Biochemist: The target is an HNH endonuclease, possibly one domain of the full protein, and the binder is an antibody Fv.
Target sequence: MKLTPKQRTLLRMKFGGCCAYCGCELPEKGWHADHVEALLRKPGGGAFNCSAESLDNLFPACAPCNLMKSAYELEVFRRQVSLQVERARKSSVNIRTAERFGLIEVIDKPVVFWFETYKDGMRCTG
Starting heavy and light chains: VH: DVQLQESGPSLVKPSQTLSLTCSVTGDLEGVPSPSWIRKFPGNRLEYMGYVDYSGRTYYNPSLKSRISITRDTSKNQYYLDLNSVTTEDTATYYCANGTLEYWGQGTLVTVSA VL: DIVLTQSPATLSVTPGNSVSLSCRASQSIRRNLHWYQQKSHESPRLLIKAAQVRDSGIPSRFSGSGSGTDFTLSINSVETEDFGMYFCQQYSTKLKTFGGGTKLEIK

Predicted starting complex, target first:
């Protein structure tokens, strides 16, 4: 879906100028319009689930969140985020060493997206 | 799609060690380090601790002289030992995932002579 | 330790009416708060995470609010299956702590 400049400005500010998912401040350029419900594309254009082609199904996302979410459904994306610490522990000596020496501390929290708690006037996360 | 199940004796004598097992089945990637929690008569809940993927432990400071949590990664089982129990340790014992979103059924342990 | 104080200890309500339960933290926990329901002989059931986000499958009559130190669980139009114990729990630190609970009972 191609957004007009006005639509893109409104979308960027939908959750206070912040990424819908992680809450980081969005730059003027380089952020993405993410389809919350993934579109099932037809050959030659269009979508099998056309009701998801609305502005209500678009959230502003920073490049890292957009890349990681890709075409995942929201709850699948949430699960992928929830596994990141465990995957880092398996793949990185640096993370294991930092944790072993107390240079970092993992505190288990449920994954909660910025848009799920956003209220007008909230400032983006740091 | 993850299941946690507590098991062990329901009656323990004072001064003995309370020993329980948490068995984890199903989606194991989501529960790498389950936690132990207990609920006393009178509805007070107390977080007890866990053992992580590397064998390091975190214990509630109020218990740390008496508690030991260990694991057998090949069986996906986690073990709670609470030493030198008294009647004040009578409680329902639960295991849960690290974010405490998924809880086992709980097992009542009575400490009585 | 972060102390969570729940009030009231007991709340009597006629089904169909609405209620609010309070949880206060001894220091700021931001929004790091769970609300649980626990009925007799059952394990705790997660209702609300992050102070205001309903867990999957939780009816919309349950809602949470607050941040910092003051939190509220609201039940709009209480149903007979809602009677039981309600606990808040903070996860701002490694040492998780729980409120003392509010018993919701039929009036």
């Amino acid at each position: 879906m191609k957004l007009t400049p006005k639509q893109r400005t409104l979308l960027r500010m939908k959750f206070g100028g912040c990424c819908a998912y992680c809450g980081c401040e969005l730059p003027e350029k380089g952020w993405h319009a993410d389809h919350v419900e993934a579109l099932l594309r037809k050959p030659g254009g269009g979508a099998f689930n056309c009701s998801a082609e609305s502005l209500d199904n678009l959230f502003p996302a920073c490049a890292p969140c957009n890349l990681m979410k890709s075409a995942y459904e929201l709850e699948v994306f949430r699960r992928q985020v929830s596994l990141q610490v465990e995957r880092a522990r398996k793949s990185s000596v640096n993370i294991r060493t930092a944790e072993r020496f107390g240079l970092i501390e993992v505190i288990d929290k449920p994954v909660v997206f910025w848009f799920e708690t956003y209220k007008d006037g909230m400032r983006c996360t740091g | 799609d993850v299941q946690l199940q507590e098991s062990g004796p329901s009656l323990v004598k004072p001064s003995q060690t309370l020993s329980l097992t948490c068995s984890v089945t199903g989606d194991l990637e989501g529960v790498p380090s389950p936690s132990w929690i207990r609920k006393f008569p009178g509805n007070r809940l107390e977080y007890m601790g866990y053992v992580d993927y590397s064998g390091r432990t975190y214990y509630n400071p109020s218990l740390k002289s008496r508690i030991s949590i260990t694991r057998d990664t090949s069986k996906n089982q986690y073990y709670l030992d609470l030493n030198s129990v008294t009647t004040e340790d009578t409680a329902t014992y639960y295991c849960a995932n690290g974010t405490l979103e998924y809880w086992g059924q709980g097992t009542l342990v009575t400490v009585s002579a | 330790d972060i102390v969570l104080t729940q009030s009231p200890a007991t709340l009597s309500v006629t089904p169909g009416n609405s209620v609010s339960l309070s949880c206060r933290a001894s220091q700021s926990i931001r929004r790091n708060l769970h609300w649980y329901q626990q009925k007799s002989h059952e394990s705790p059931r997660l209702l609300i995470k992050a102070a205001q986000v309903r867990d999957s499958g939780i009816p919309s009559r349950f809602s949470g609010s607050g941040s910092g130190t003051d939190f509220t669980l609201s039940i709009n139009s209480v149903e007979t299956e809602d009677f039981g114990m309600y606990f808040c729990q903070q996860y701002s630190t490694k040492l998780k702590t729980f409120g003392g609970g509010t018993k919701l009972e039929i009036k």

Structural biologist: All structures and binding effects discussed here are computed with a model, not measured. Residues are numbered sequentially along each chain.

Biochemist: Take the mutant with heavy Glu29Trp in CDR-H1, heavy Thr99Glu in CDR-H3, and light Tyr91Glu/Ser92Met in CDR-L3. How does it compare with the parent sequence?

Structural biologist: The modelled interface deteriorates sharply. In the parent sequence, heavy Glu29 forms a salt bridge with target Arg87 and touches target Leu83, while heavy Thr99 and light Tyr91 both rest on target Lys109 and Pro110. The mutant's placement is too uncertain to read new contacts. Trp29 cannot replace the lost negative charge, which may contribute, but four substitutions share the result.

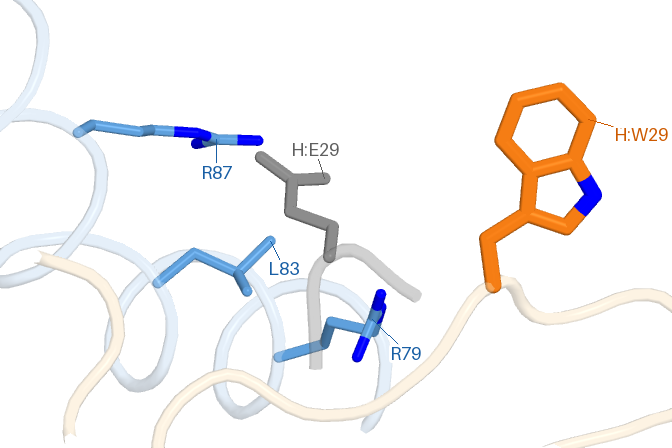
Heavy Glu29Trp laid onto the earlier design's pose, with the old side chain gray, the new one orange, and target Arg79, Leu83 and Arg87 blue. Throughout, dashed lines are the polar contacts of just the one model drawn; the description keeps to bonds found in a majority of the models.

Biochemist: From the same parent sequence, what do light Asn32Arg in CDR-L1 and light Ala50Arg in CDR-L2 do together?

Structural biologist: Predicted binding is greatly reduced. Light Asn32 sits at the edge of target Lys109, and light Ala50 lies against target Val112. Arginine at 32 would bring positive charge towards a lysine, a likely handicap, though the pair doesn't separate the two effects. The model gives no reliable new contacts.

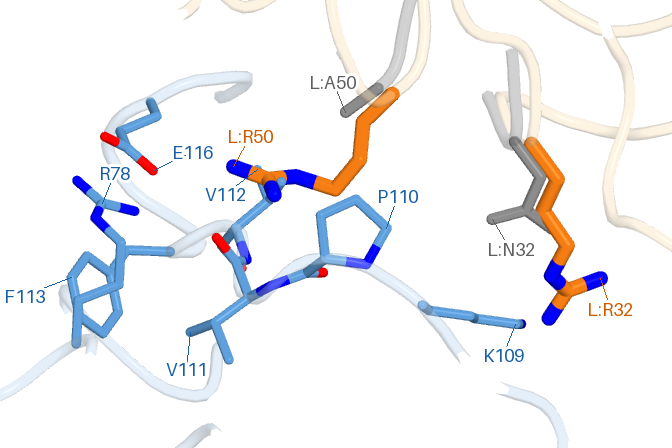
Light Asn32Arg and Ala50Arg laid onto the earlier design's pose, with target Arg78, Lys109, Pro110, Val111, Val112, Phe113 and Glu116.

Biochemist: Next, heavy Tyr53Pro in CDR-H2 with light Ser92Asp in CDR-L3?

Structural biologist: Predicted binding is essentially unchanged, so the parent sequence stays. Heavy Tyr53 covers target Arg89, Arg96 and Glu99; Pro53 only grazes target Glu86. Light Asp92 finds no lasting partner, but light Gln52 gains a hydrogen bond to the backbone of target Thr117. The large tyrosine contact may therefore be worth little, unless another change offsets its loss.

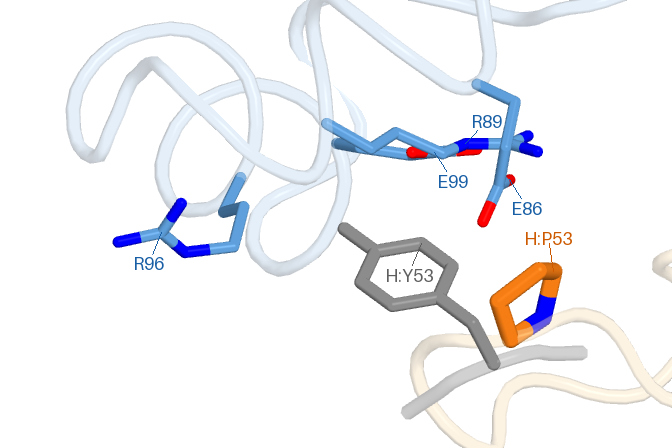
Heavy Tyr53Pro beside target Glu86, Arg89, Arg96 and Glu99.

Biochemist: What about light Asn32Thr in CDR-L1 plus light Thr93Ile in CDR-L3?

Structural biologist: This mutant is predicted to weaken binding severely. In the parent sequence, both positions make only marginal contacts, Asn32 with target Lys109 and Thr93 with target Ile107. Those contacts don't explain so large a drop, and the mutant's pose is too unsure to help.

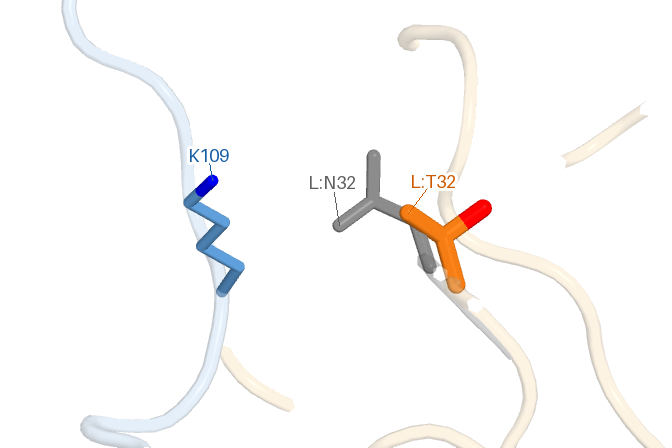
Light Asn32Thr beside target Lys109.

Biochemist: And heavy Thr99Gly in CDR-H3 with light Val53Ser in CDR-L2?

Structural biologist: The modelled interface again deteriorates by a wide margin. Heavy Thr99 touches target Asp108, Lys109 and Pro110, and light Val53 lies against target Glu116. Both replacements are smaller, so lost contact surface is a plausible cause, but neither substitution is isolated and the new arrangement is unclear.

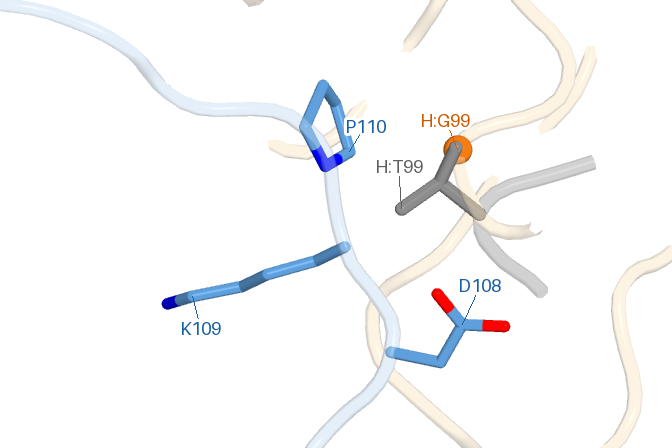
Heavy Thr99Gly beside target Asp108, Lys109 and Pro110.

Biochemist: Suppose position 99 receives valine instead: heavy Thr99Val, with heavy Asp27Asn in CDR-H1?

Structural biologist: Predicted binding is reduced. Val99 keeps target Asp108 and Lys109 but loses Pro110. Asn27 swaps a salt bridge with target Arg79 for a hydrogen bond, and heavy Glu29 loses its salt bridge with target Arg87. Weaker charge pairing with these arginines is a likely factor, though the valine may matter too.

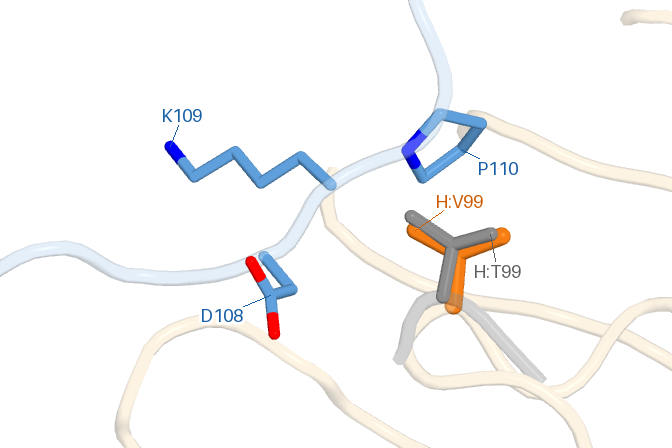
Heavy Thr99Val beside target Asp108, Lys109 and Pro110.

Biochemist: How does heavy Gly98Val in CDR-H3 fare alongside light Tyr91Leu in CDR-L3?

Structural biologist: Much worse than the parent sequence, by prediction. Heavy Gly98 only brushes target Asp108, whereas light Tyr91 rests on target Lys109 and Pro110. Leucine lacks tyrosine's aromatic ring, which may cost contact there, but the valine could be equally responsible. No dependable new contacts emerge.

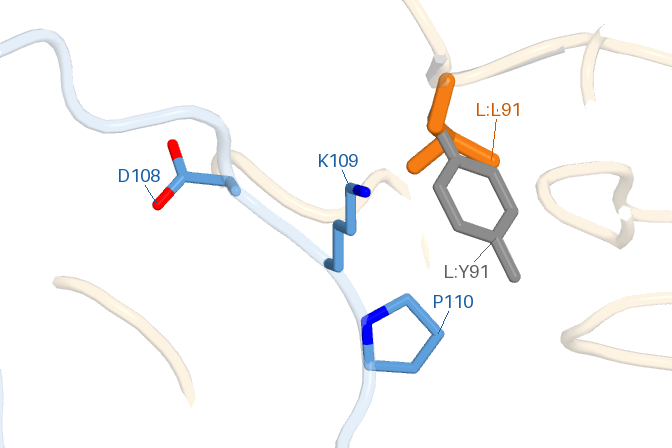
Light Tyr91Leu laid onto the earlier design's pose, with target Asp108, Lys109 and Pro110.

Biochemist: Now a pair that keeps positive charge at both sites: heavy Arg56Lys in CDR-H2 and light Lys94Arg in CDR-L3?

Structural biologist: Predicted binding falls steeply. Light Lys94 forms a salt bridge with target Glu105, which arginine could in principle also do. Heavy Arg56 makes only slight contact with target Glu99 and Arg100. Since charge is conserved at both sites, the contacts offer no clear explanation.

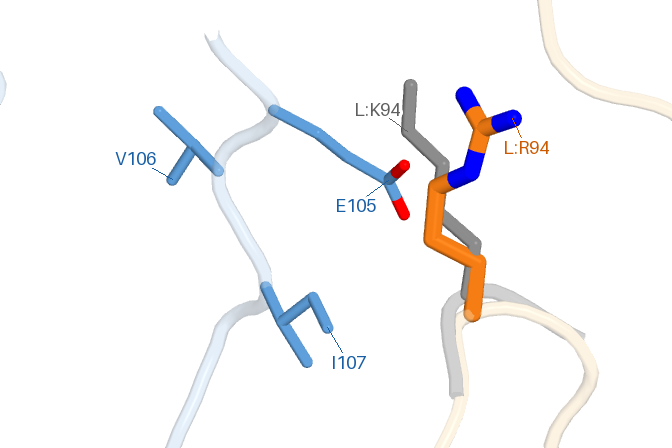
Light Lys94Arg beside target Glu105, Val106 and Ile107.

Biochemist: What if heavy Gly98 becomes tyrosine, Gly98Tyr, together with light His34Asn in CDR-L1?

Structural biologist: The modelled interface deteriorates badly. Heavy Gly98 lies at the edge of target Asp108, and light His34 at the edge of target Pro110. Tyrosine's bulk may be hard to fit at 98, but His34Asn is not ruled out as the cause, and the pose is not trustworthy.

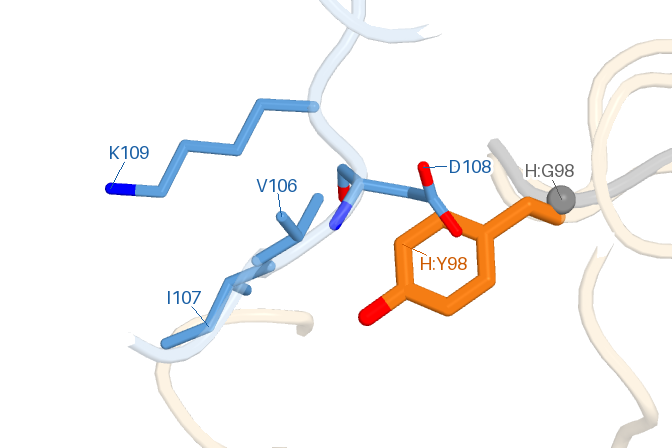
Heavy Gly98Tyr laid onto the earlier design's pose, with target Val106, Ile107, Asp108 and Lys109.

Biochemist: Let light Lys94Arg return, this time with heavy Tyr53Gly in CDR-H2?

Structural biologist: Predicted binding is improved, and both substitutions enter the parent sequence. Arg94 preserves the salt bridge with target Glu105. Gly53 gives up most of tyrosine's contact, yet neighbouring heavy Asp52 now forms a salt bridge with target Arg89. That new charge pair may explain the gain. Arg94 is evidently tolerated in this setting, despite its earlier failure beside heavy Arg56Lys.

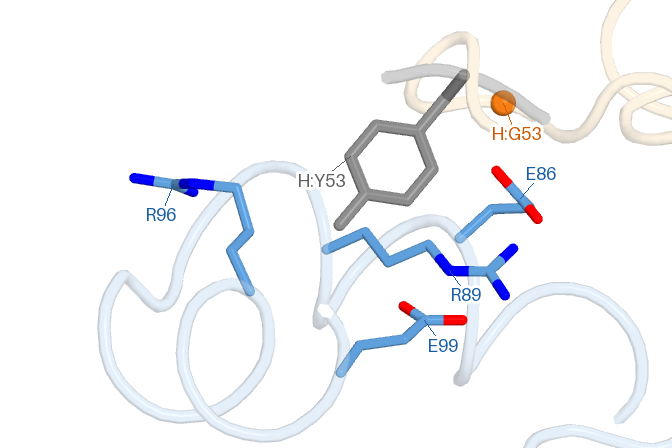
Heavy Tyr53Gly beside target Glu86, Arg89, Arg96 and Glu99.

Biochemist: On that updated parent sequence, what follows from light Val53Glu in CDR-L2 and light Arg94Glu in CDR-L3?

Structural biologist: Binding is predicted to weaken dramatically. Light Val53 lies against target Glu116, and light Arg94 pairs with target Glu105. Each substitution puts negative charge near a target glutamate, so repulsion is a reasonable inference, although their shares can't be separated and the mutant's contacts are uncertain.

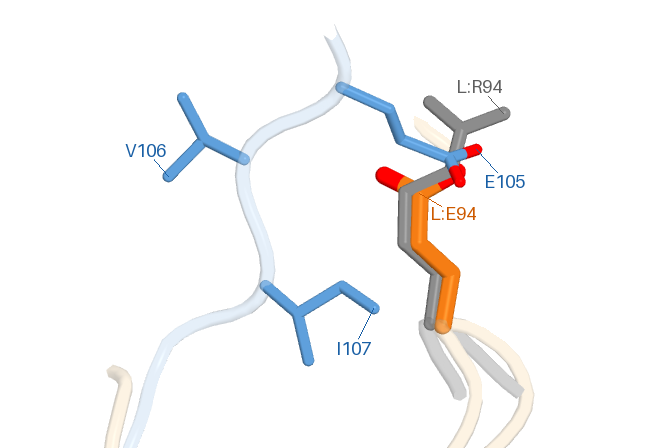
Light Arg94Glu laid onto the earlier design's pose, with target Glu105, Val106 and Ile107.

Biochemist: Then heavy Gly30Met in CDR-H1 with light Asn32Asp in CDR-L1?

Structural biologist: The modelled interface improves, and both changes are carried forward. Light Asp32 gains a salt bridge with target Lys109, where asparagine had only a fringe contact. Heavy Met30 lies against target Arg79, and heavy Arg56 gains a hydrogen bond to the backbone of target Glu99. The opposite charge at light 32 probably helps, but the methionine may share the credit.

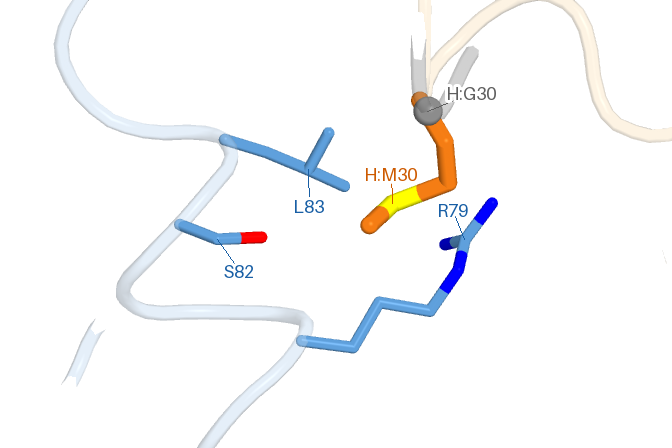
Heavy Gly30Met beside target Arg79, Ser82 and Leu83.

Biochemist: A broader mutant follows: heavy Pro32Gly in CDR-H1, heavy Tyr58Lys in CDR-H2, light Arg31Asn in CDR-L1 and light Gln52Ser in CDR-L2?

Structural biologist: It is predicted to strengthen binding, and all four substitutions join the parent sequence. Direct contacts actually shrink: Pro32 loses most of its hold on target Glu86, Arg31 leaves target Met122, and Gln52 loses its hydrogen bond to the backbone of target Thr117. Lys58, like Tyr58, has no lasting contact. Elsewhere, heavy Ser33 gains a hydrogen bond to target Asp108, light Lys96 gains one to that residue's backbone, and heavy Glu101 reaches target Pro110. A shift towards this loop may underlie the gain, but no single substitution can claim it.

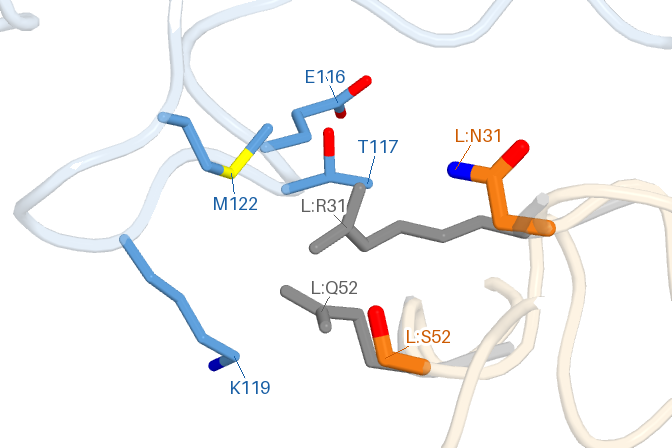
Light Arg31Asn and Gln52Ser beside target Glu116, Thr117, Lys119 and Met122.

Biochemist: With that parent sequence, how do heavy Gly53Pro in CDR-H2 and light Lys96Tyr in CDR-L3 behave?

Structural biologist: Predicted binding drops heavily. Tyr96 retains the hydrogen bond to the backbone of target Asp108, and Pro53 makes more contact with target Arg89 than glycine did. However, heavy Asp52 loses its salt bridge with Arg89, and light Asp32 loses contact with target Lys109. Losing the Asp52 charge pair probably hurts more than the proline contact helps.

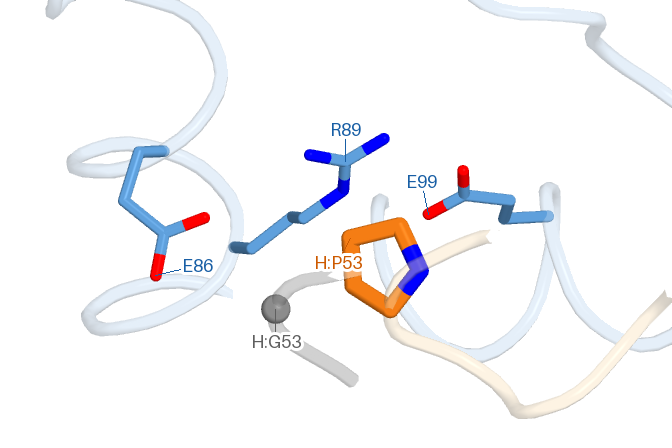
Heavy Gly53Pro beside target Glu86, Arg89 and Glu99.

Biochemist: And heavy Asp27Tyr in CDR-H1 with light Arg94Tyr in CDR-L3?

Structural biologist: Predicted binding is reduced, so the parent sequence is retained. Tyr27 still touches target Arg79 but without a salt bridge, and Tyr94 keeps only a trace of contact with target Glu105. Heavy Glu29 trades Arg79 for target Arg87 and Lys90, while heavy Asp52 loses Arg89. The uncharged tyrosines cannot replace the original charge pairs, a likely reason for the decline.

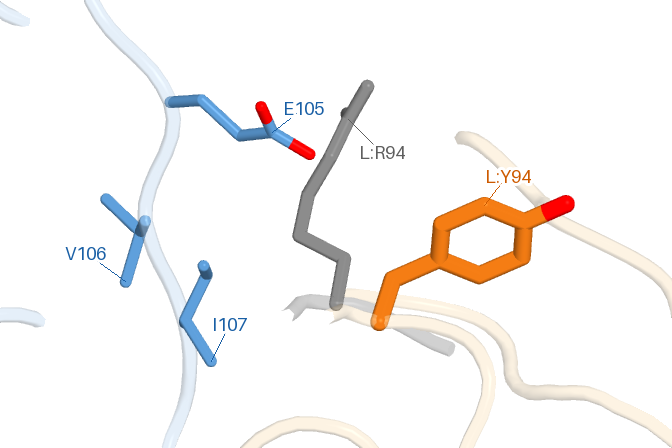
Light Arg94Tyr beside target Glu105, Val106 and Ile107.

Biochemist: Which sequence is the overall best?

Structural biologist: It is the parent sequence from that last comparison, carrying heavy Gly30Met/Pro32Gly/Tyr53Gly/Tyr58Lys and light Arg31Asn/Asn32Asp/Gln52Ser/Lys94Arg. Its predicted binding is far better than the starting design's.
Final heavy and light chains: VH: DVQLQESGPSLVKPSQTLSLTCSVTGDLEMVGSPSWIRKFPGNRLEYMGYVDGSGRTKYNPSLKSRISITRDTSKNQYYLDLNSVTTEDTATYYCANGTLEYWGQGTLVTVSA VL: DIVLTQSPATLSVTPGNSVSLSCRASQSIRNDLHWYQQKSHESPRLLIKAASVRDSGIPSRFSGSGSGTDFTLSINSVETEDFGMYFCQQYSTRLKTFGGGTKLEIK

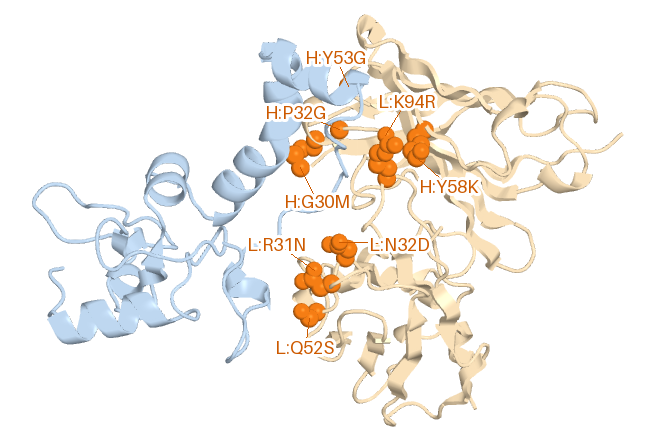
The whole final complex, with the target pale blue, the binder pale orange, and side chains that differ from the start shown as orange spheres.

Biochemist: What, then, does this target want from a binder?

Structural biologist: The predictions favor matching its charges. Acidic side chains at heavy 27, 29 and 52 suit the helix arginines, especially Arg79 and Arg89, and aspartate at light 32 suits Lys109. A basic residue at light 94 suits Glu105; both glutamate and tyrosine there appear in weaker mutants.

Around Asp108, Lys109 and Pro110, the predictions favor keeping heavy Thr99 and light Tyr91, since every mutant replacing either one does worse. Small, uncharged light Ala50 and Val53 suit Val112 and Glu116. At heavy 53, glycine accompanies the gain in Asp52's pairing; proline is neutral in the starting design but part of a large loss later.

What to avoid is positive charge facing Lys109, negative charge facing Glu105 or Glu116, and, more tentatively, larger side chains at heavy 98. Most of these lessons come from combined substitutions, so single-substitution mutants would be needed to settle each residue's share.